# A minibinder against an Rrf2 family regulator

The target was an Rrf2 family transcriptional regulator from Chloroflexota.

Target sequence: MPVRTACYNVERETRQFRRDCRRGQRESMKLSTKSDYGVRALIELALSGDGAPVQRAEIASRQQIPESYLDHLLGQLRRDGFVRSVRGPGGGHLLTREPAEMCLLHVIESLEGSVAPIACLEEGGECTHAPGECVQCWVWEDIYEETRRRLGDISLADLADRVRDQRRGAAANYSI

Starting binder: GKHRRSVEEFTEEEQELFEEFMQPLYKEIDALVEKNGSEAFTDELAMDMVEEYEDEFNDFLEAQQ

The two are predicted to dock like this:
């Protein structure tokens, strides 16, 4: 019964390995370009503290997102209830709520569908193990819940504050 | 010319189909950026890729009639 430590693993039963590297599970933990760019767009809207609409071209320029792809993403973000748009001169895009009321978890889940590390934790997923028993699910469920909790504790306002701090820090460093 | 509808003109059911239809596009973008860096995903390429998929989806919807 291999109930060993996290850094252990059965491969280490030979103990010749300098380092154990679990390569086969990379695919599920990478943030997609869609989510990266979608979050960047929302951060830029959160940075607009006076509530003025932000134009698509300005978002694209500041966040280095291809403008046509950003237009596509803004359409989805609007349908998902994160963004609203104002037509005409002086128009653009806005968040539908205060940045502090918009958590990163809901944004990521909208863009990615799920942050679950394995399929059986996703909505509609089922365990593929024997009925009533899955010792691995215990570990992945804990990671999934921790991931959701951490993402749920971060708001768009928190991210915008980080961007403001970085921009101020960059200017200060140039003076030094 | 082609008569393209915007996604906002789609029914809720059509919008759900659209998102499923677009999944291969998102995977192509991910692969491009991973292999060649984000600078390879240019404005011109993004426009071509998105337009092609949207046109194909509109063709699909028209064929359903």
């Amino acid at each position: 019964m291999p109930v060993r430590t996290a850094c252990y693993n059965v491969e280490r039963e030979t103990r010749q390995f300098r380092r154990d590297c679990r390569r086969g599970q990379r695919e599920s933990m990478k943030l997609s370009t869609k989510s990266d760019y979608g979050v960047r767009a929302l951060i830029e809207l959160a940075l607009s503290g006076d509530g003025a609409p932000v134009q698509r071209a300005e978002i694209a320029s500041r966040q280095q997102i291809p403008e046509s792809y950003l237009d596509h993403l803004l359409g989805q973000l609007r349908r998902d209830g994160f963004v609203r748009s104002v037509r005409g001169p002086g128009g653009g895009h806005l968040l539908t709520r205060e940045p502090a009321e918009m958590c990163l978890l809901h944004v990521i889940e909208s863009l990615e569908g799920s942050v679950a590390p394995i399929a059986c934790l996703e909505e509609g997923g089922e365990c593929t193990h024997a009925p009533g028993e899955c010792v691995q699910c215990w570990v992945w469920e804990d990671i999934y819940e921790e991931t959701r909790r951490r993402l749920g504790d971060i708001s768009l306002a928190d991210l915008a504050d980080r961007v403001r701090d970085q921009r101020r820090g960059a200017a200060a460093n140039y003076s030094i | 010319g082609k008569h393209r509808r915007s996604v906002e003109e789609f029914t809720e059911e059509e919008q759900e189909l659209f998102e499923e239809f677009m999944q291969p596009l998102y995977k192509e973008i991910d692969a491009l950026v991973e292999k060649n860096g984000s600078e390879a995903f240019t404005d011109e390429l993004a426009m071509d890729m998105v337009e092609e998929y949207e046109d194909e989806f509109n063709d699909f919807l028209e064929a359903q009639q």

All structures and binding effects described here are model predictions, and experiments might show something different.

## Helix 1 and the ends of the interface

The first candidate carried E19D, Y26N and I29F, all in the binder's helix 1. E19 had formed salt bridges with the target's K34 and R79, Y26 had packed against K34 and hydrogen-bonded to H72, and I29 had rested on T33 and Y69. The trio was predicted to impair binding severely, and no reliable bound structure emerged. Phenylalanine may have crowded T33 and Y69, though its effect could not be separated from the others.

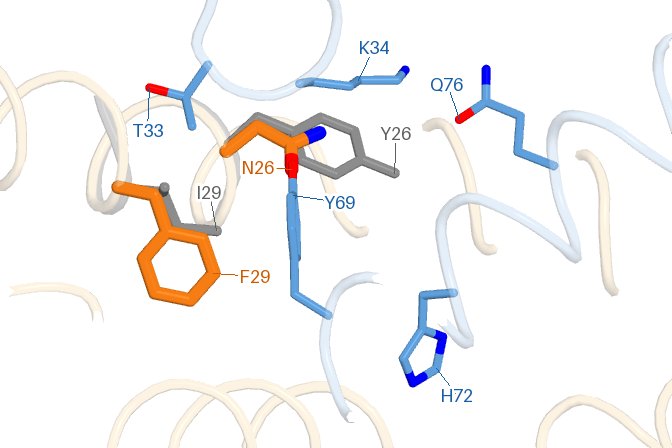
Y26N and I29F are shown near the target's T33, K34, Y69 and H72, with old side chains in gray, new ones in orange and target residues in blue. These views use one predicted model apiece and draw its polar contacts as dashes; the text goes by what most predictions agree on, which may be fewer bonds.

The next candidate again shortened the R79 partner with E19D, replaced the ring on K34 with Y26D, and added D43E in helix 2, where D43 had touched the target's P66 and hydrogen-bonded to the backbone of E67. The modelled interface improved, and this became the working design.

D19 kept the salt bridge to R79, lost the one to K34 and packed on Q76. D26 now paired with K34 and hydrogen-bonded to Y69. The longer E43 reached the backbone of both E67 and S68, as well as the serine side chain. Elsewhere, the binder's Q15 gained a hydrogen bond to R79, while V7 and E8 lost their contacts with R79 and R78. The acids plausibly fitted their partners better, but the gain belonged to the set.

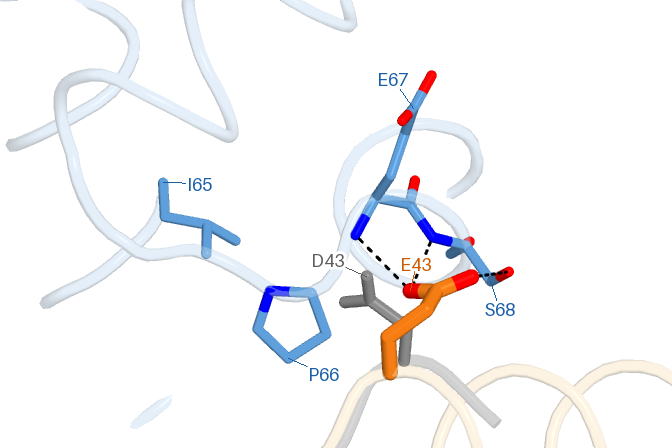
D43E is shown beside the target's I65, P66, E67 and S68.

## The edge facing R78 and R79

V7T, Q15L and L25F were applied to this new working design. Of the old residues only Q15, in helix 1, had held the target steadily, hydrogen-bonding to R78 and R79 and packing on R79. The modelled interface deteriorated sharply, leaving no dependable pose. Leucine cannot make those hydrogen bonds, but the larger ring at position 25 could also have disturbed the fit, and the contacts did not settle the cause.

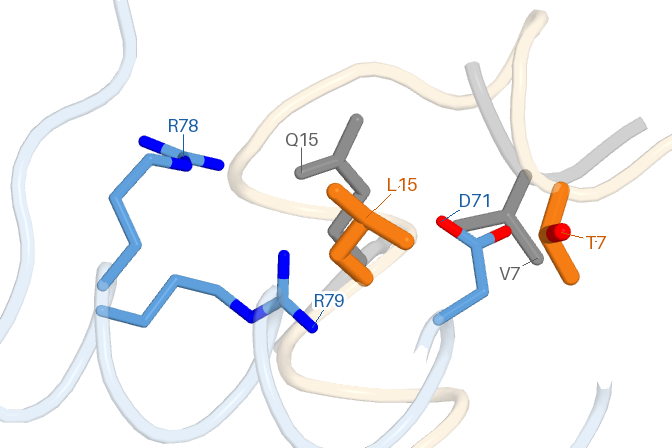
Q15L and V7T are laid onto the earlier design's pose near the target's R78 and R79.

Another candidate joined Q15L to E16D and E43L. Besides replacing the glutamine at the arginines, it altered E16, which had only grazed R79, and E43, which had bonded to the target's E67 and S68. A large loss of binding was predicted, with no settled placement. Leucine at 43 had no carboxylate to offer the backbone amides or the serine hydroxyl, a likely contributor.

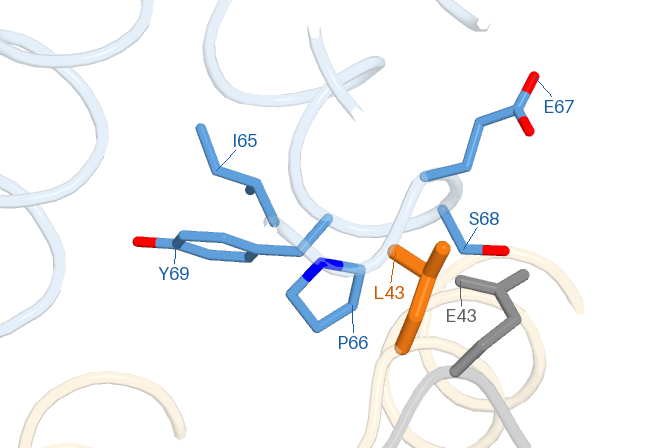
E43L is laid onto the earlier design's pose beside the target's P66, E67 and S68.

Q15M came with V33L, T42D and V50I. Apart from Q15 at the arginines, these binder residues had been marginal: V33 brushed the target's T33, T42 brushed P66, and V50 lay close to S68 and Y69. The combination was predicted to impair binding greatly, and the complex could not be modelled with confidence. Such light contacts offered no clear explanation.

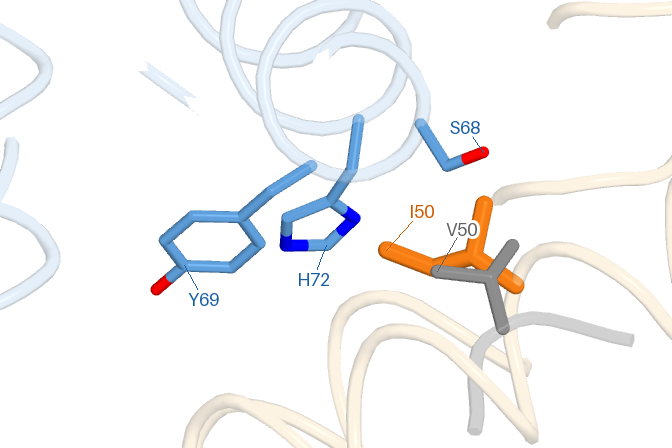
V50I is shown with the target's S68, Y69 and H72.

## The middle of helix 1

Q15L was next combined with D26P, I29V and L32V. In the binder, Q15 had met the arginines, D26 had engaged K34 and Y69, I29 had packed on T33 and Y69, and L32 had made no lasting contact. The modelled interface deteriorated badly, and the pose became uncertain. Proline was the likeliest culprit, since it removed the charge facing K34 and, lacking a backbone NH, tends to disrupt a helix.

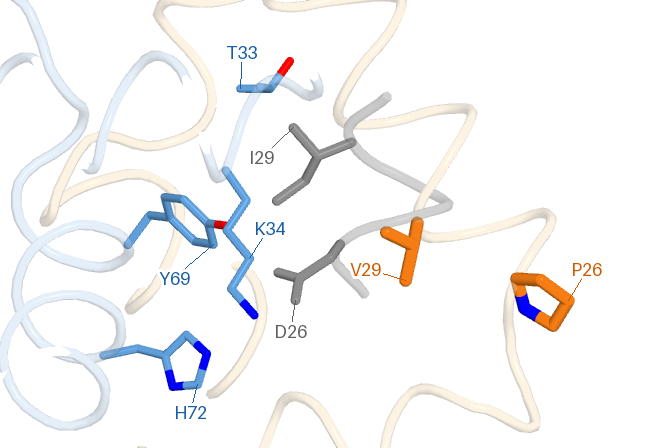
D26P and I29V are laid onto the earlier design's pose near the target's T33, K34 and Y69.

A further candidate introduced E12Q, D19Y, D26W and M47E. D19 and D26 had formed salt bridges with the target's R79 and K34, whereas E12 had no steady partner and M47 scarcely reached S68. Binding was predicted to be heavily impaired, with no credible docking. Aromatic rings can lie against basic side chains, but here they probably failed to compensate for the lost charge pairs.

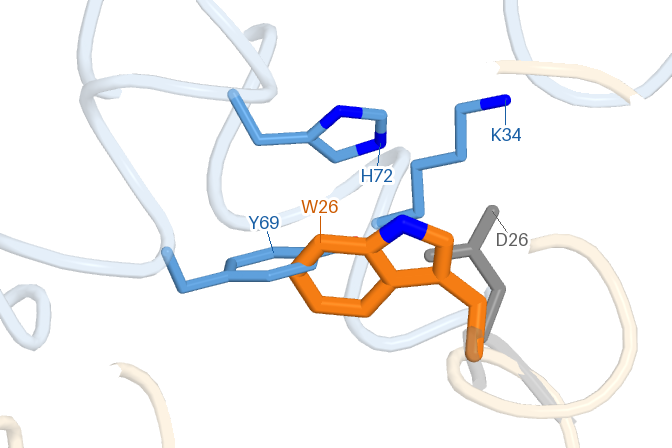
D26W is laid onto the earlier design's pose among the target's K34, Y69 and H72.

Q15H, F18M, D19N and M22N altered a stretch of helix 1. Q15 and D19 had held the target's R79, M22 had packed on H72, and F18 had skimmed the same histidine. The modelled interface deteriorated markedly.

H15 made a backbone hydrogen bond with R79, M18 still only skimmed H72, and N19 merely brushed Q76, R79 and D80. N22 lost steady contact, while the binder's L25 came to rest on H72. Asparagine has nearly the shape of aspartate without its charge, so the missing salt bridge probably mattered, as may the loss of methionine's nonpolar surface.

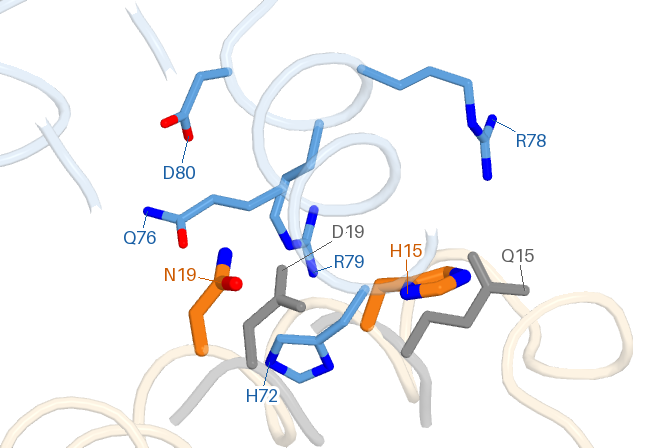
D19N and Q15H are shown near the target's Q76, R78, R79 and D80.

D26Y restored the starting tyrosine, alongside D30E, V33I and V50Y. D26 had bound K34 and Y69, and D30 had packed on the target's S32 while hydrogen-bonding to the backbone and side chain of T33. The valines had been peripheral, V33 near T33 and V50 near S68 and Y69. These mutations were predicted to impair binding drastically, and no trustworthy pose remained. Since tyrosine at 26 had been accommodated at the start, overreaching at 30 or crowding at 50 seemed at least as plausible a cause.

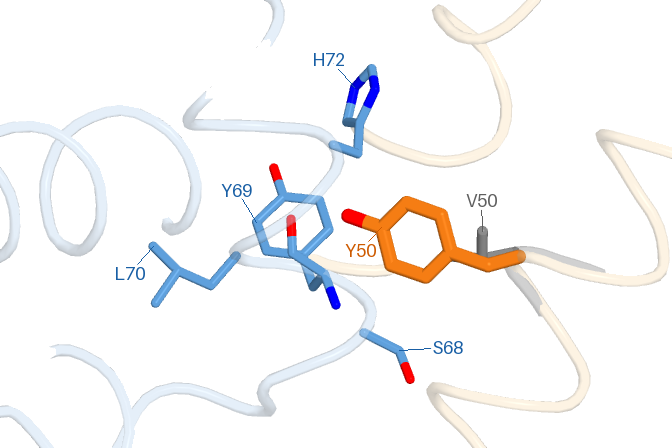
V50Y is laid onto the earlier design's pose beside the target's S68, Y69 and H72.

## The binder's turn and its neighbours

The following candidate bore Q15N, M22L and E43K. Q15 had contacted the target's arginines, M22 had lain on H72, and E43, just past the loop joining the binder's helices, had bonded to E67 and S68. The modelled interface deteriorated steeply and lost any well-defined arrangement. E67 and S68 begin a target helix, where exposed amides favor a negative partner, so lysine was probably a poor match.

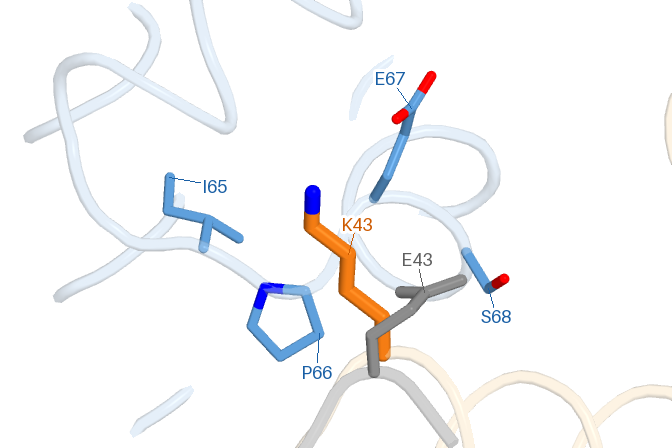
E43K is laid onto the earlier design's pose beside the target's P66, E67 and S68.

M22L reappeared with E34Y, F41V and T42R. M22 had packed on H72, and the binder's E34 had paired with the target's K30. In the loop, F41 had nestled against Y37, P66 and Y69, with T42 just reaching P66. The prediction was a major impairment of binding, without a convincing complex. Valine was probably too small to cover the surface under the phenyl ring, and tyrosine could not sustain the salt bridge.

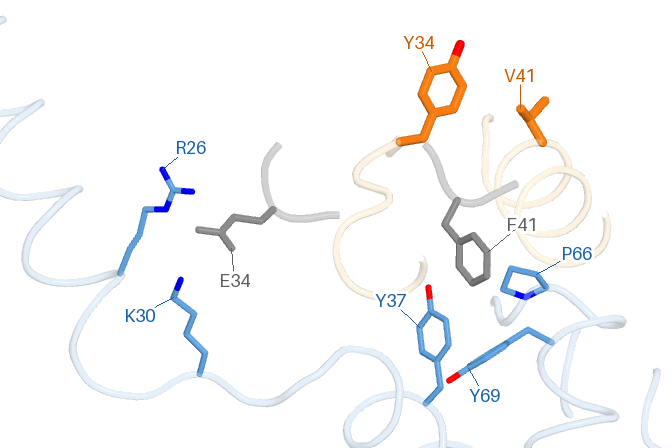
F41V and E34Y are laid onto the earlier design's pose near the target's K30, Y37, P66 and Y69.

## Charge along helix 1

F18D, D19N and I29K redistributed the binder's charges. F18 had lightly touched the target's H72, D19 had met Q76 and R79, and I29 had packed on T33 and Y69. The modelled interface deteriorated substantially.

K29 hydrogen-bonded to T33 and still packed on Y69, but D18 only grazed H72 and R79, and N19 only grazed K34 and Q76. The binder's V7 gained contact with R79, and M22 and M49 with Y69. Both D19's salt bridge and that between the unmutated D26 and K34 were gone, perhaps in part because the new lysine put positive charge near K34. The added contacts apparently did not make up for them.

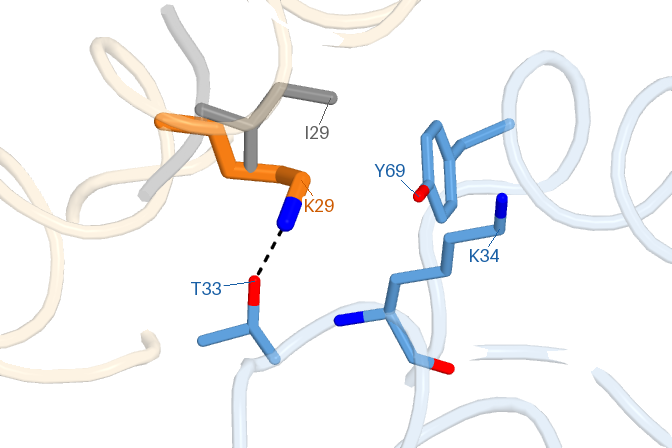
I29K is shown with the target's T33, K34 and Y69.

Q15E, D19P, M22R and D26E then changed successive turns of the helix. The old residues had engaged, respectively, the target's R78 and R79, Q76 and R79, H72, and K34 and Y69. Together the mutations were predicted to impair binding strongly, and the binder found no reliable position. An acid at 15 might have suited the arginines, but proline likely distorted the helix, and arginine at 22 faced an already basic surface.

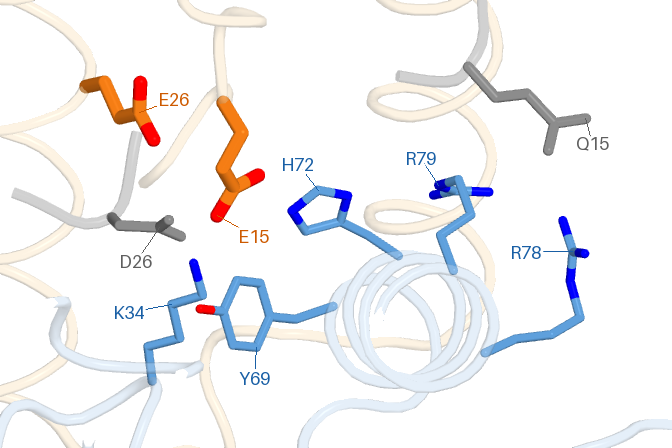
D26E and Q15E are laid onto the earlier design's pose near the target's K34, Y69, R78 and R79.

## Contacts around P66 and Y69

D26F and E43F put aromatic rings in place of the acids that had bound the target's K34 and its E67–S68 segment. They came with V50T, at a position loosely touching S68 and Y69. The modelled interface deteriorated severely, with no dependable bound state. Phenylalanine could reproduce neither the salt bridge nor the hydrogen bonds, which likely contributed.

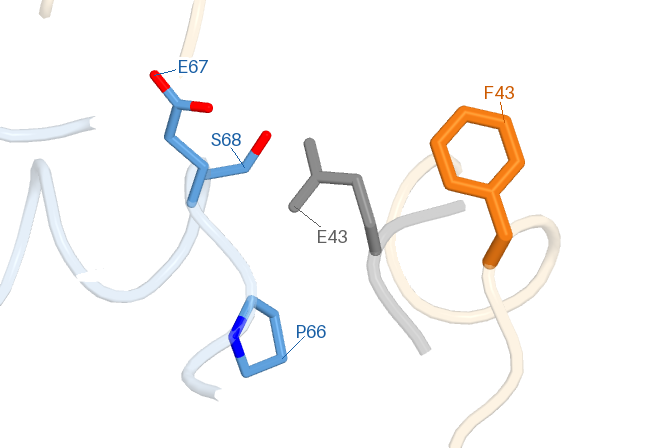
E43F is laid onto the earlier design's pose beside the target's P66, E67 and S68.

Q15L was also tried with F41R and E43K. The binder's Q15 had bonded to the arginines, F41 had covered Y37, P66 and Y69, and E43 had held E67 and S68. Binding was predicted to suffer greatly, and the placement was left unresolved. Positive charges at 41 and 43 probably suited neither the ring-lined patch nor the exposed amides next to it.

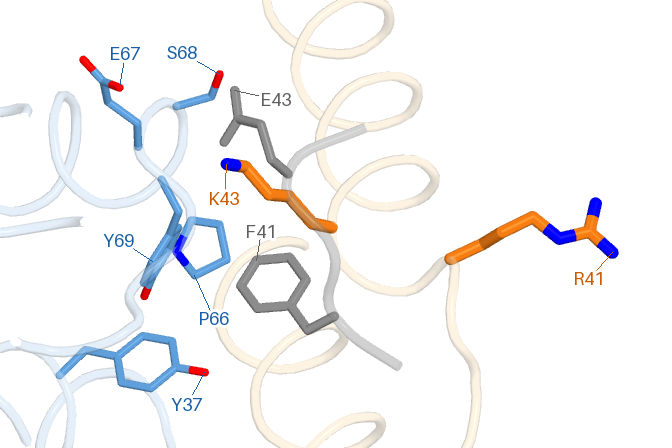
E43K and F41R are laid onto the earlier design's pose near the target's Y37, P66, E67, S68 and Y69.

Another combination comprised G1N, V7T, Q15L and I29V. G1 and V7, in the binder's N-terminal loop, had lacked steady contacts, while Q15 had bonded to R78 and R79 and I29 had packed on T33 and Y69. This candidate was predicted to improve binding, and it became the working design.

N1 stayed free of the target, and T7 just reached R79. L15 packed on R79 without the former hydrogen bonds, and V29 kept both its partners. The binder's L25 settled on Y69 and H72, and D19 shifted its packing from Q76 to R79. The smaller valine may have let the helix sit closer, although no mutation was tested alone. V7T, Q15L and I29V had each appeared in candidates that fared badly, so those losses evidently depended on the accompanying mutations.

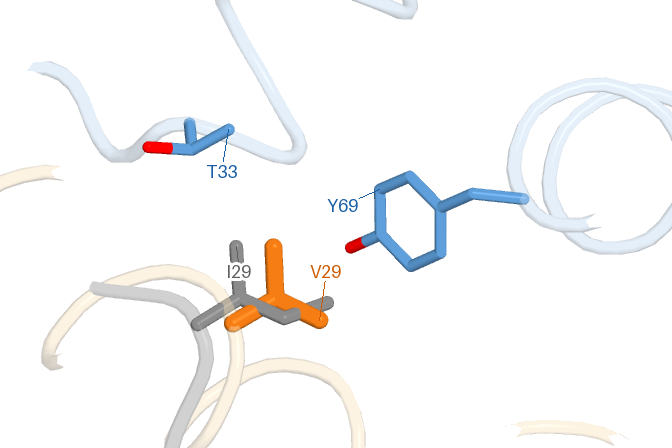
I29V is shown against the target's T33 and Y69.

D19E, F41R and E43L were made on this updated design. D19 had paired with the target's R79, F41 had packed on Y37, P66 and Y69, and E43 had bonded to E67 and S68. The modelled interface deteriorated sharply, and no firm pose was found. Glutamate at 19 had reached R79 in the starting binder, so losing the ring at 41 and the acid at 43 was the more likely cause.

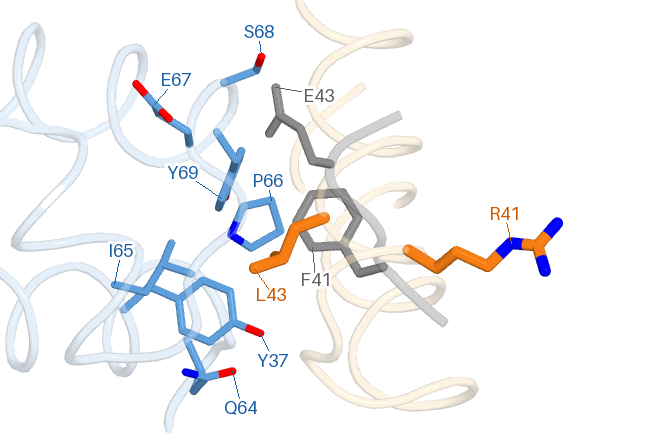
F41R and E43L are laid onto the earlier design's pose near the target's Y37, P66, E67, S68 and Y69.

L15M, V29L, D30S and E43P touched both helices. L15 had rested on the target's R79 and V29 on T33 and Y69, while D30 had hydrogen-bonded to T33 and E43 to E67 and S68. They were predicted to impair binding by a wide margin, leaving the docking uncertain. Serine may have been too short to replace D30, and proline could supply none of the glutamate's side-chain hydrogen bonds.

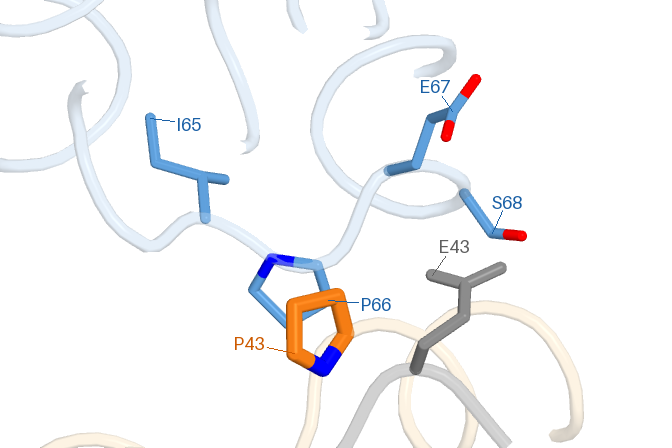
E43P is laid onto the earlier design's pose beside the target's P66, E67 and S68.

## The whole interface

The best design carried E19D, Y26D and D43E, followed by G1N, V7T, Q15L and I29V. Its interface was modelled with confidence, and it was predicted to bind far better than the starting binder.

Final sequence: NKHRRSTEEFTEEELELFDEFMQPLDKEVDALVEKNGSEAFTEELAMDMVEEYEDEFNDFLEAQQ

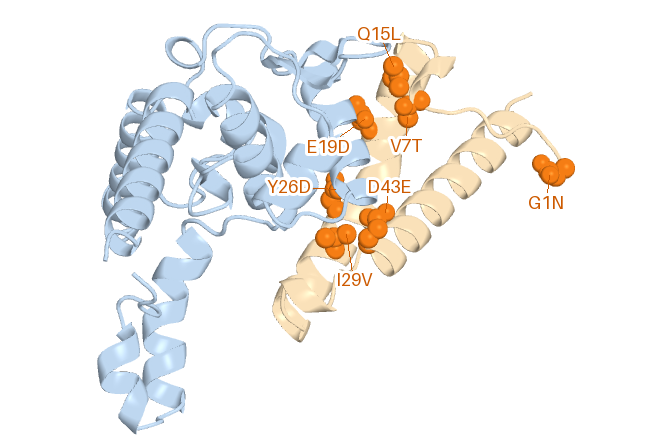
The final complex is shown with the target in pale blue, the binder in pale orange and the side chains that differ from the start as orange spheres.

The predictions favored a binder with well-placed acids. D19, D26 and E34 paired with the target's R79, K34 and K30, while D30 hydrogen-bonded to T33 and E43 to E67 and S68. Between them, the favored side chains were nonpolar: F41 on Y37, P66 and Y69, a compact V29 on T33 and Y69, and M22 and L25 around H72. L15 on R79, A46 on P66 and V50 on Y69 completed the surface.

The predictions disfavored combinations that removed the acid at 19, 26 or 43, replaced the ring at 41, put proline within helix 1, or added positive charge to the binding face. Because mutations always came in groups, these preferences were inferences from recurring patterns and not measures of any single residue.